User: How can a binder cover exposed nonpolar side chains while also satisfying the charged groups beside them? That is the problem on this target, a response regulator of the LytR/AlgR family.

The target sequence is: MTYQQNFTFIKTDKKLIKLNFDDILFVKGLGNYVEIFVKNNKKYVYYKTLKDLIDKLPDEFMRVHNSNIVNLKNVEYIEDNHLIIGEHKITIAKSYKDCLLSSIDKLLL

The starting minibinder, 78 residues long, is: NNEEDPSDFNVDKVRRVLRYLAGRVDQVVADPNPAARRVRDGIGDLQFLLRRLQRNAGDYSGLMRLIRRLLRRLRRLQ

Here is the predicted structure of the unmutated complex.
Amino acid sequence: MTYQQNFTFIKTDKKLIKLNFDDILFVKGLGNYVEIFVKNNKKYVYYKTLKDLIDKLPDEFMRVHNSNIVNLKNVEYIEDNHLIIGEHKITIAKSYKDCLLSSIDKLLL
Amino acid sequence: NNEEDPSDFNVDKVRRVLRYLAGRVDQVVADPNPAARRVRDGIGDLQFLLRRLQRNAGDYSGLMRLIRRLLRRLRRLQ
């Protein structure tokens, strides 16, 4: 069991924004930027790559696509090649599927 | 290459990132002594967004014009 903080700060040019990890739904990448999707239809643009970001997130965050990190705590179900998080349908890329399934296998009852 | 996947194109995401990046460009331009790396990184980020719009179907002339204006502002600092 790893002791991790329940929150983080993201630094923008103007301010520090506090984010609770449990409130983060998923993260999408675009170039050197990410868009962090949070509960209650909140979104934050942040200067970071998905590669650099994943190492700073708790273990329940999984990269499932070159452009997507998901928070497994907020995944409702997985169907075909998609993870469902509320009204969002997140594609699992073929190259990430085996790693994702291996991680999920540890969580099966 | 993951950021260049055509099936993942979303112009609304480009708009949101561009709004953020425009603010960073304003800060660099207002800086009397901006680091050369900040200018180069801004140019690269804007060029990436421009290429993304150019590679996808649709009329993005307004967004591309904005990106080109921001590029001109940064290039004057080089």

Advisor: Burying nonpolar surface generally helps, but a charge stripped of water needs a partner. All structures and outcomes here are computed, and none is measured in an assay.

User: The first candidate changes the binder's Lys13 to Arg, in helix 1. What happens?

Advisor: It is far more likely to bind, by the model, and becomes the best design so far. The starting design has no reliable placement on the target, whereas Arg13 forms a salt bridge with target Glu35 and hydrogen bonds to the backbone of target Lys28 and Gly29. Both side chains are positive, so the gain plausibly comes from arginine's broad guanidinium group reaching several partners at once.

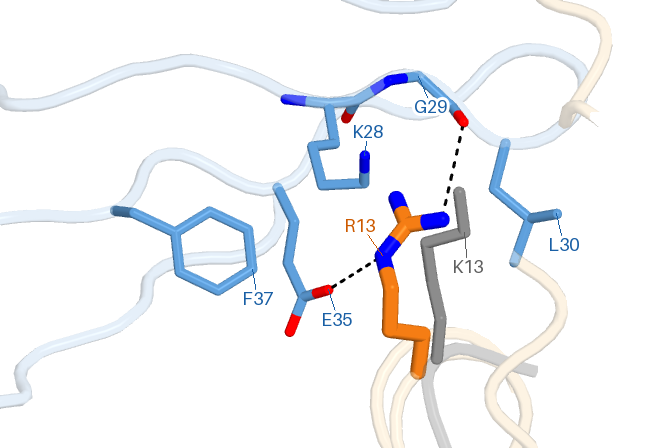
Lys13 to Arg near target Lys28, Gly29 and Glu35, with the old side chain gray, the new one orange and target residues blue. The close-ups each come from a single predicted structure, whose polar contacts are dashed; the text goes by what most predictions agree on, which may be fewer bonds.

User: What about Val11 to Pro, Tyr20 to Val and Leu21 to Val, all in helix 1?

Advisor: The calculation favors this candidate, and all three mutations carry forward. Position 11 has no lasting target contact either way. Val20 keeps the tyrosine's contact with target Val45 but gives up target Tyr33, against which position 21 still rests. Binder Arg24 now also meets that ring, and the backbone of binder Asp5 hydrogen bonds to target Ser67. Smaller side chains may let the helix settle better, though no single mutation can be credited.

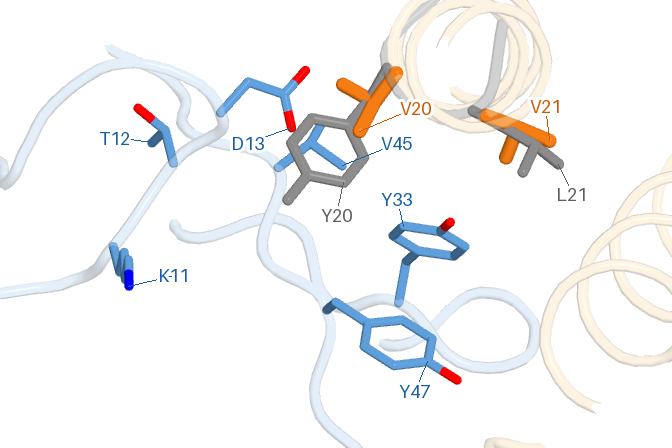
Tyr20 to Val and Leu21 to Val near target Tyr33 and Val45.

User: And Asp41 to Glu, in helix 2?

Advisor: The predicted chance of binding is about the same, so Asp41 stays. Either acid only grazes target Tyr47, and the extra length finds no new partner.

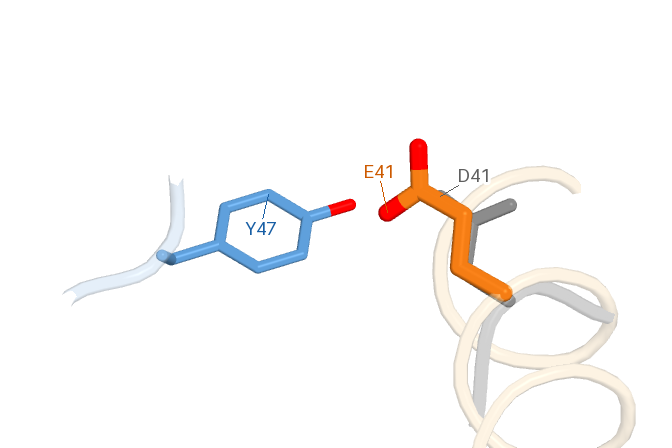
Asp41 to Glu beside target Tyr47.

User: How does Arg13 to Glu fare with Leu49 to Arg, in helix 2?

Advisor: The pair is strongly disfavored by the calculation and is dropped. No dependable bound arrangement remains. Glu13 would put a negative charge beside target Glu35, the arginine's former partner, while Arg49 would bring a charge to where leucine lies against target Leu30. Either could be responsible.

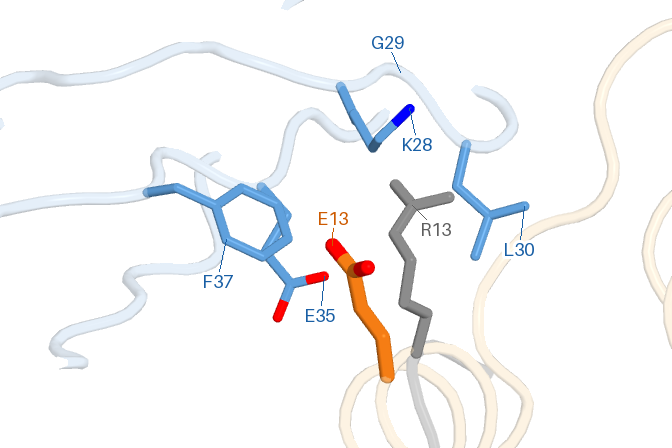
Arg13 to Glu, overlaid on the earlier design's pose, near target Lys28, Gly29 and Glu35.

User: Suppose Leu49 to Arg comes with Glu3 to Asp, in the opening loop, and Asp45 to Asn, in helix 2?

Advisor: By the model, this candidate is far less likely to bind, and it is set aside. Its placement is uncertain. In the best design so far, Glu3 hydrogen bonds to target Asn66 and Ser67, Asp45 engages target Asn32 and Tyr33, and Leu49 covers target Leu30. Arg49 is again a suspect, but its effect is not isolated.

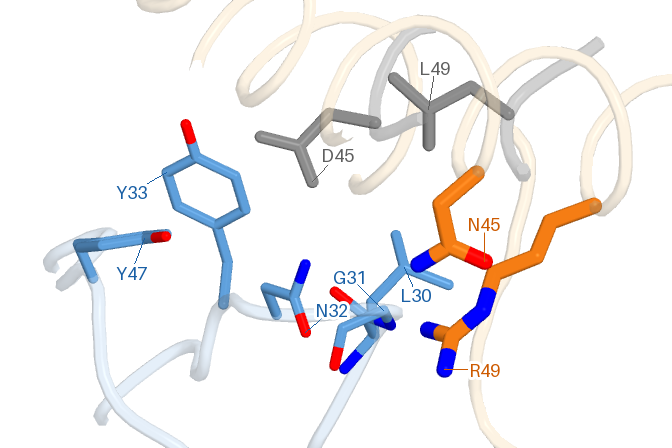
Asp45 to Asn and Leu49 to Arg, overlaid on the earlier pose, near target Leu30, Asn32 and Tyr33.

User: What follows from Asn2 to Gln, in the loop, and Phe48 to Asn, in helix 2?

Advisor: The calculation heavily disfavors them, and neither is kept. Asn2 hydrogen bonds to the target backbone at Gly31, Tyr33, Lys48 and Leu50, and Phe48 lies over target Leu30 and Gly31. After the mutations, the binder has no clear seat. A longer amide may misalign those bonds, or a small polar side chain may poorly replace the ring.

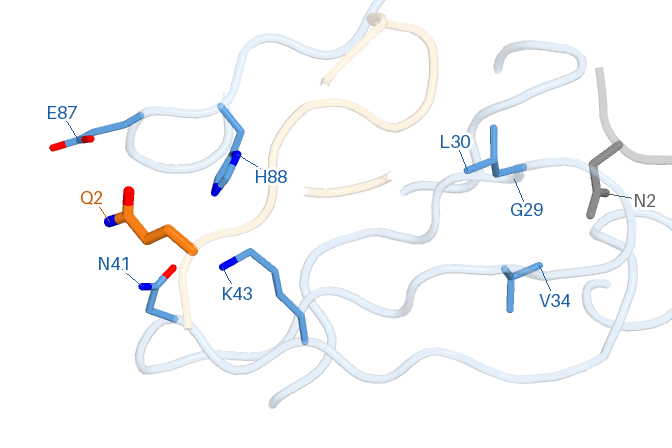
Asn2 to Gln, overlaid on the earlier pose, with target Gly29, Leu30 and Val34.

User: What do Gln27 to Asp, in helix 1, and Gly42 to Leu, in helix 2, do?

Advisor: Together they make binding more likely, by the model, and both join the best design so far. Gln27 only brushes target Asp13, but Asp27 forms a salt bridge with target Lys14. Leu42 lightly touches target Tyr33, where glycine has no steady contact, and leucine generally suits a helix better. Binder Arg19 also gains a salt bridge with target Asp13, while binder Asn2 loses its packing against target Gly29 and its hydrogen bonds to target Gly31. The new charge pairs may outweigh those losses, but each mutation's share is unknown.

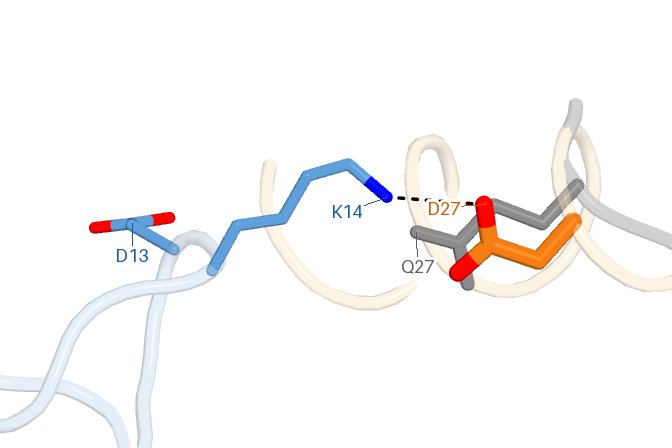
Gln27 to Asp beside target Asp13 and Lys14.

User: What about Asn1 to Gly, at the binder's tip?

Advisor: The calculation has no real preference, so Asn1 remains. Only a glancing contact with target Asn66 disappears.

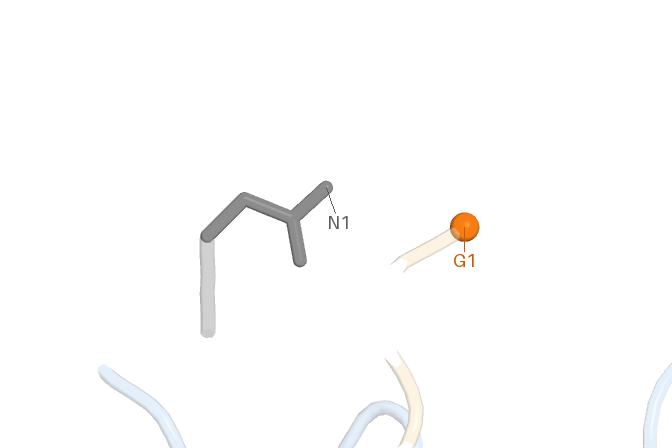
Asn1 to Gly, with the old binder overlaid on the new pose and no target residue close enough to draw.

User: And Glu3 to Gln, in the same loop?

Advisor: This candidate is about as likely to bind, by the model, and is not adopted. Glu3 by now only skims target Asn66 and Ser67. Gln3 makes a backbone hydrogen bond to that serine, with no evident benefit.

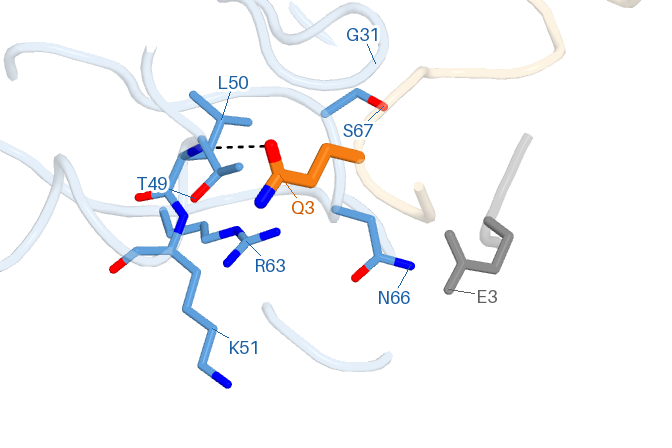
Glu3 to Gln near target Asn66 and Ser67, with the old binder overlaid on the new pose.

User: How do Asn1 to His, Arg13 to Asp and Val21 to Tyr fare together?

Advisor: Binding becomes far less likely, by the model, so none is retained. The complex has no trustworthy geometry. Asn1 has little contact to lose, but Asp13 would replace a salt bridge to target Glu35 with like charges, and Tyr21 might crowd target Tyr33, where valine fits. Repulsion would agree with the Glu13 candidate, though both carry other mutations.

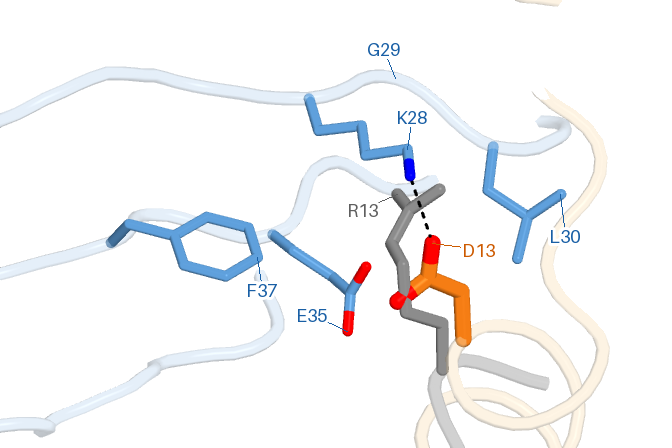
Arg13 to Asp near target Lys28, Gly29 and Glu35.

User: What happens with Val20 to Thr and Val21 to Ile?

Advisor: They are neither favored nor disfavored by the calculation, and the valines stay. Thr20 still meets target Val45 and Ile21 still meets target Tyr33, probably because both branch like valine. Binder Arg19 loses its salt bridge with target Asp13 at no apparent net cost.

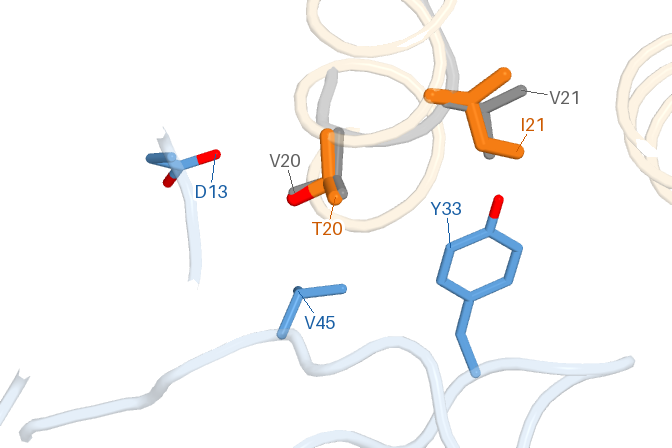
Val20 to Thr and Val21 to Ile near target Asp13, Tyr33 and Val45.

User: And Asp41 to Ser?

Advisor: The modelled likelihood of binding hardly moves, and Asp41 is kept. Serine makes the same faint contact with target Tyr47, suggesting that charge matters little here.

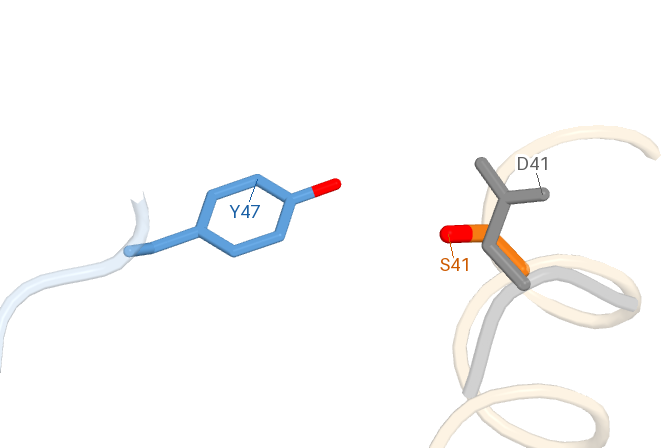
Asp41 to Ser beside target Tyr47.

User: What of Asp5 to Phe, in the loop, with Arg16 to Gly and Val21 to Trp, in helix 1?

Advisor: The calculation strongly disfavors this candidate, which is discarded. It cannot be placed with confidence. Beforehand, Asp5 just grazes target His65 and Thr91, Arg16 pairs with target Glu35 and lies along target Lys43, and Val21 meets target Tyr33. Glycine could loosen the helix and tryptophan could be too bulky, but the causes cannot be separated.

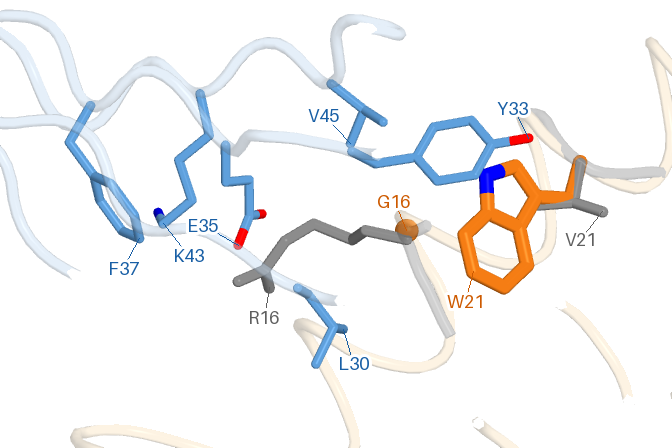
Arg16 to Gly and Val21 to Trp, overlaid on the earlier pose, near target Tyr33, Glu35 and Lys43.

User: How about Asn1 to Ser, Asp5 to Gly and Arg16 to Glu?

Advisor: By the model, binding is about equally likely, and the best design so far stands. Ser1 and Gly5 make only light contacts, like the residues they replace. Glu16 loses the salt bridge and merely brushes target Glu35, Lys43 and Val45. Binder Val17 also leaves target Val45, but binder Arg13 gains packing against target Leu30 and Glu35, and binder Val20 against target Tyr33. These gains may compensate, so the Arg16 salt bridge appears dispensable here.

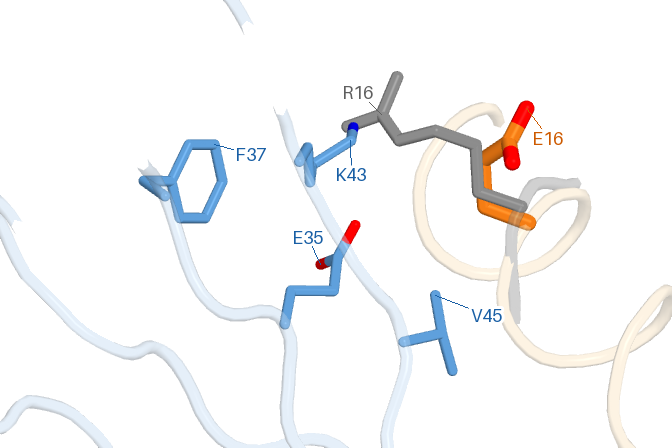
Arg16 to Glu near target Glu35, Lys43 and Val45.

User: What comes of Glu3 to Arg, Arg13 to Gln and Arg19 to Met?

Advisor: The calculation rates this candidate about level, and it is not carried forward. Arg3 and Met19 make no lasting target contact, and Gln13 rests against target Leu30, so the salt bridges from positions 13 and 19 are gone. The binder shifts: its Asp8 trades a salt bridge with target Lys28 for a hydrogen bond to target His65, and its Val14 reaches target Leu30. A neutral residue at 13 thus seems tolerable in a rearranged interface.

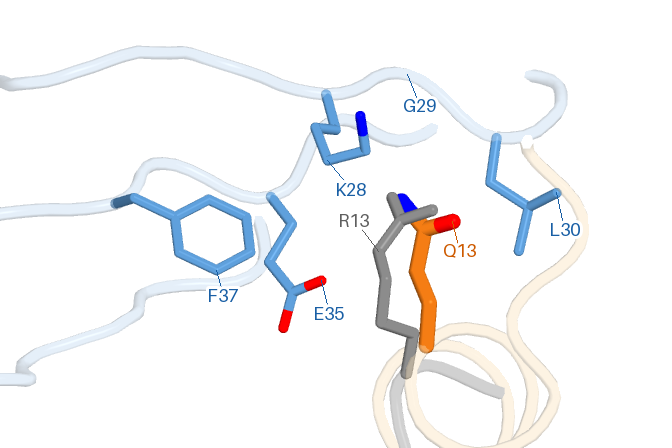
Arg13 to Gln near target Lys28, Leu30 and Glu35.

User: And the loop mutations Asn2 to Glu and Asn56 to His?

Advisor: Predicted binding is essentially unchanged, so both asparagines remain. Glu2 firms up a slight contact with target Asn66 and adds a salt bridge with target Arg63, while position 56 has no steady partner either way. The contacts do not explain the lack of gain.

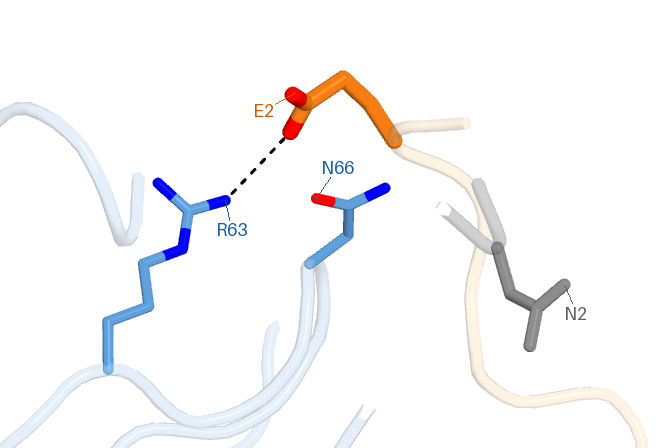
Asn2 to Glu near target Arg63 and Asn66, with the old binder overlaid on the new pose.

User: What about Leu66 to Glu and Arg73 to Met, in helix 3?

Advisor: The calculation is indifferent, and neither is adopted. These positions have no stable contact with the target before or after.

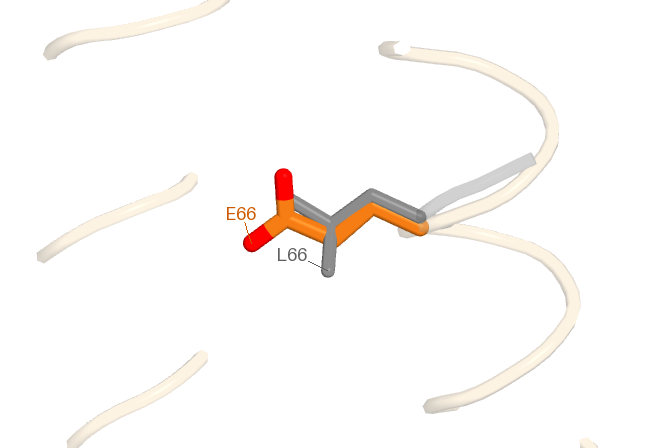
Leu66 to Glu, with no target residue close enough to draw.

User: Which design is best overall, and what does this target want from a binder?

Advisor: The best combines Val11 to Pro, Lys13 to Arg, Tyr20 to Val, Leu21 to Val, Gln27 to Asp and Gly42 to Leu. It is far more likely to bind than the start, by the model, and its interface is confidently predicted.

Its sequence is: NNEEDPSDFNPDRVRRVLRVVAGRVDDVVADPNPAARRVRDLIGDLQFLLRRLQRNAGDYSGLMRLIRRLLRRLRRLQ

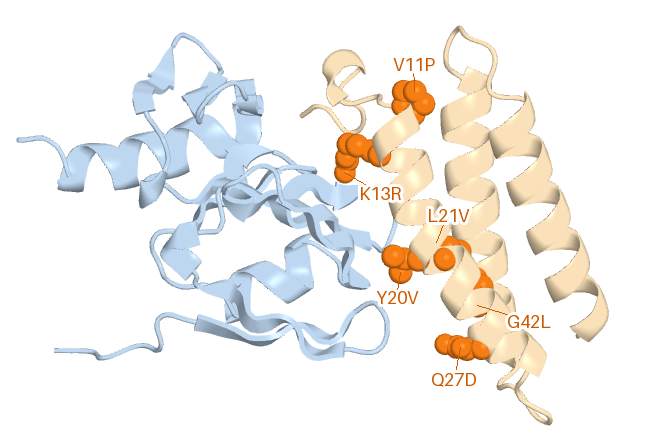
The whole final complex, with the target pale blue, the binder pale orange and side chains that differ from the start as orange spheres.

The predictions favor a nonpolar center, with binder Val17, Val20 and Val21 covering target Leu30, Tyr33 and Val45, and binder Phe48 and Leu49 also meeting that leucine. Compact, branched side chains suit positions 20 and 21.

Around this center they favor complementary polar groups. Binder Arg13, reaching target Glu35 and the nearby backbone, has the clearest support. Binder Asp27 and Asp8 pair with target Lys14 and Lys28, respectively, and binder Arg24 and Asp45 hydrogen bond to target Tyr33. The salt bridges from binder Arg16 and Arg19 look more negotiable, and position 41 accepts each polar residue tried.

The predictions disfavor candidates with an acid at binder position 13, a large aromatic at 21, glycine at 16, asparagine at 48 or arginine at 49. These are sensible choices to avoid, although each appears only alongside other mutations.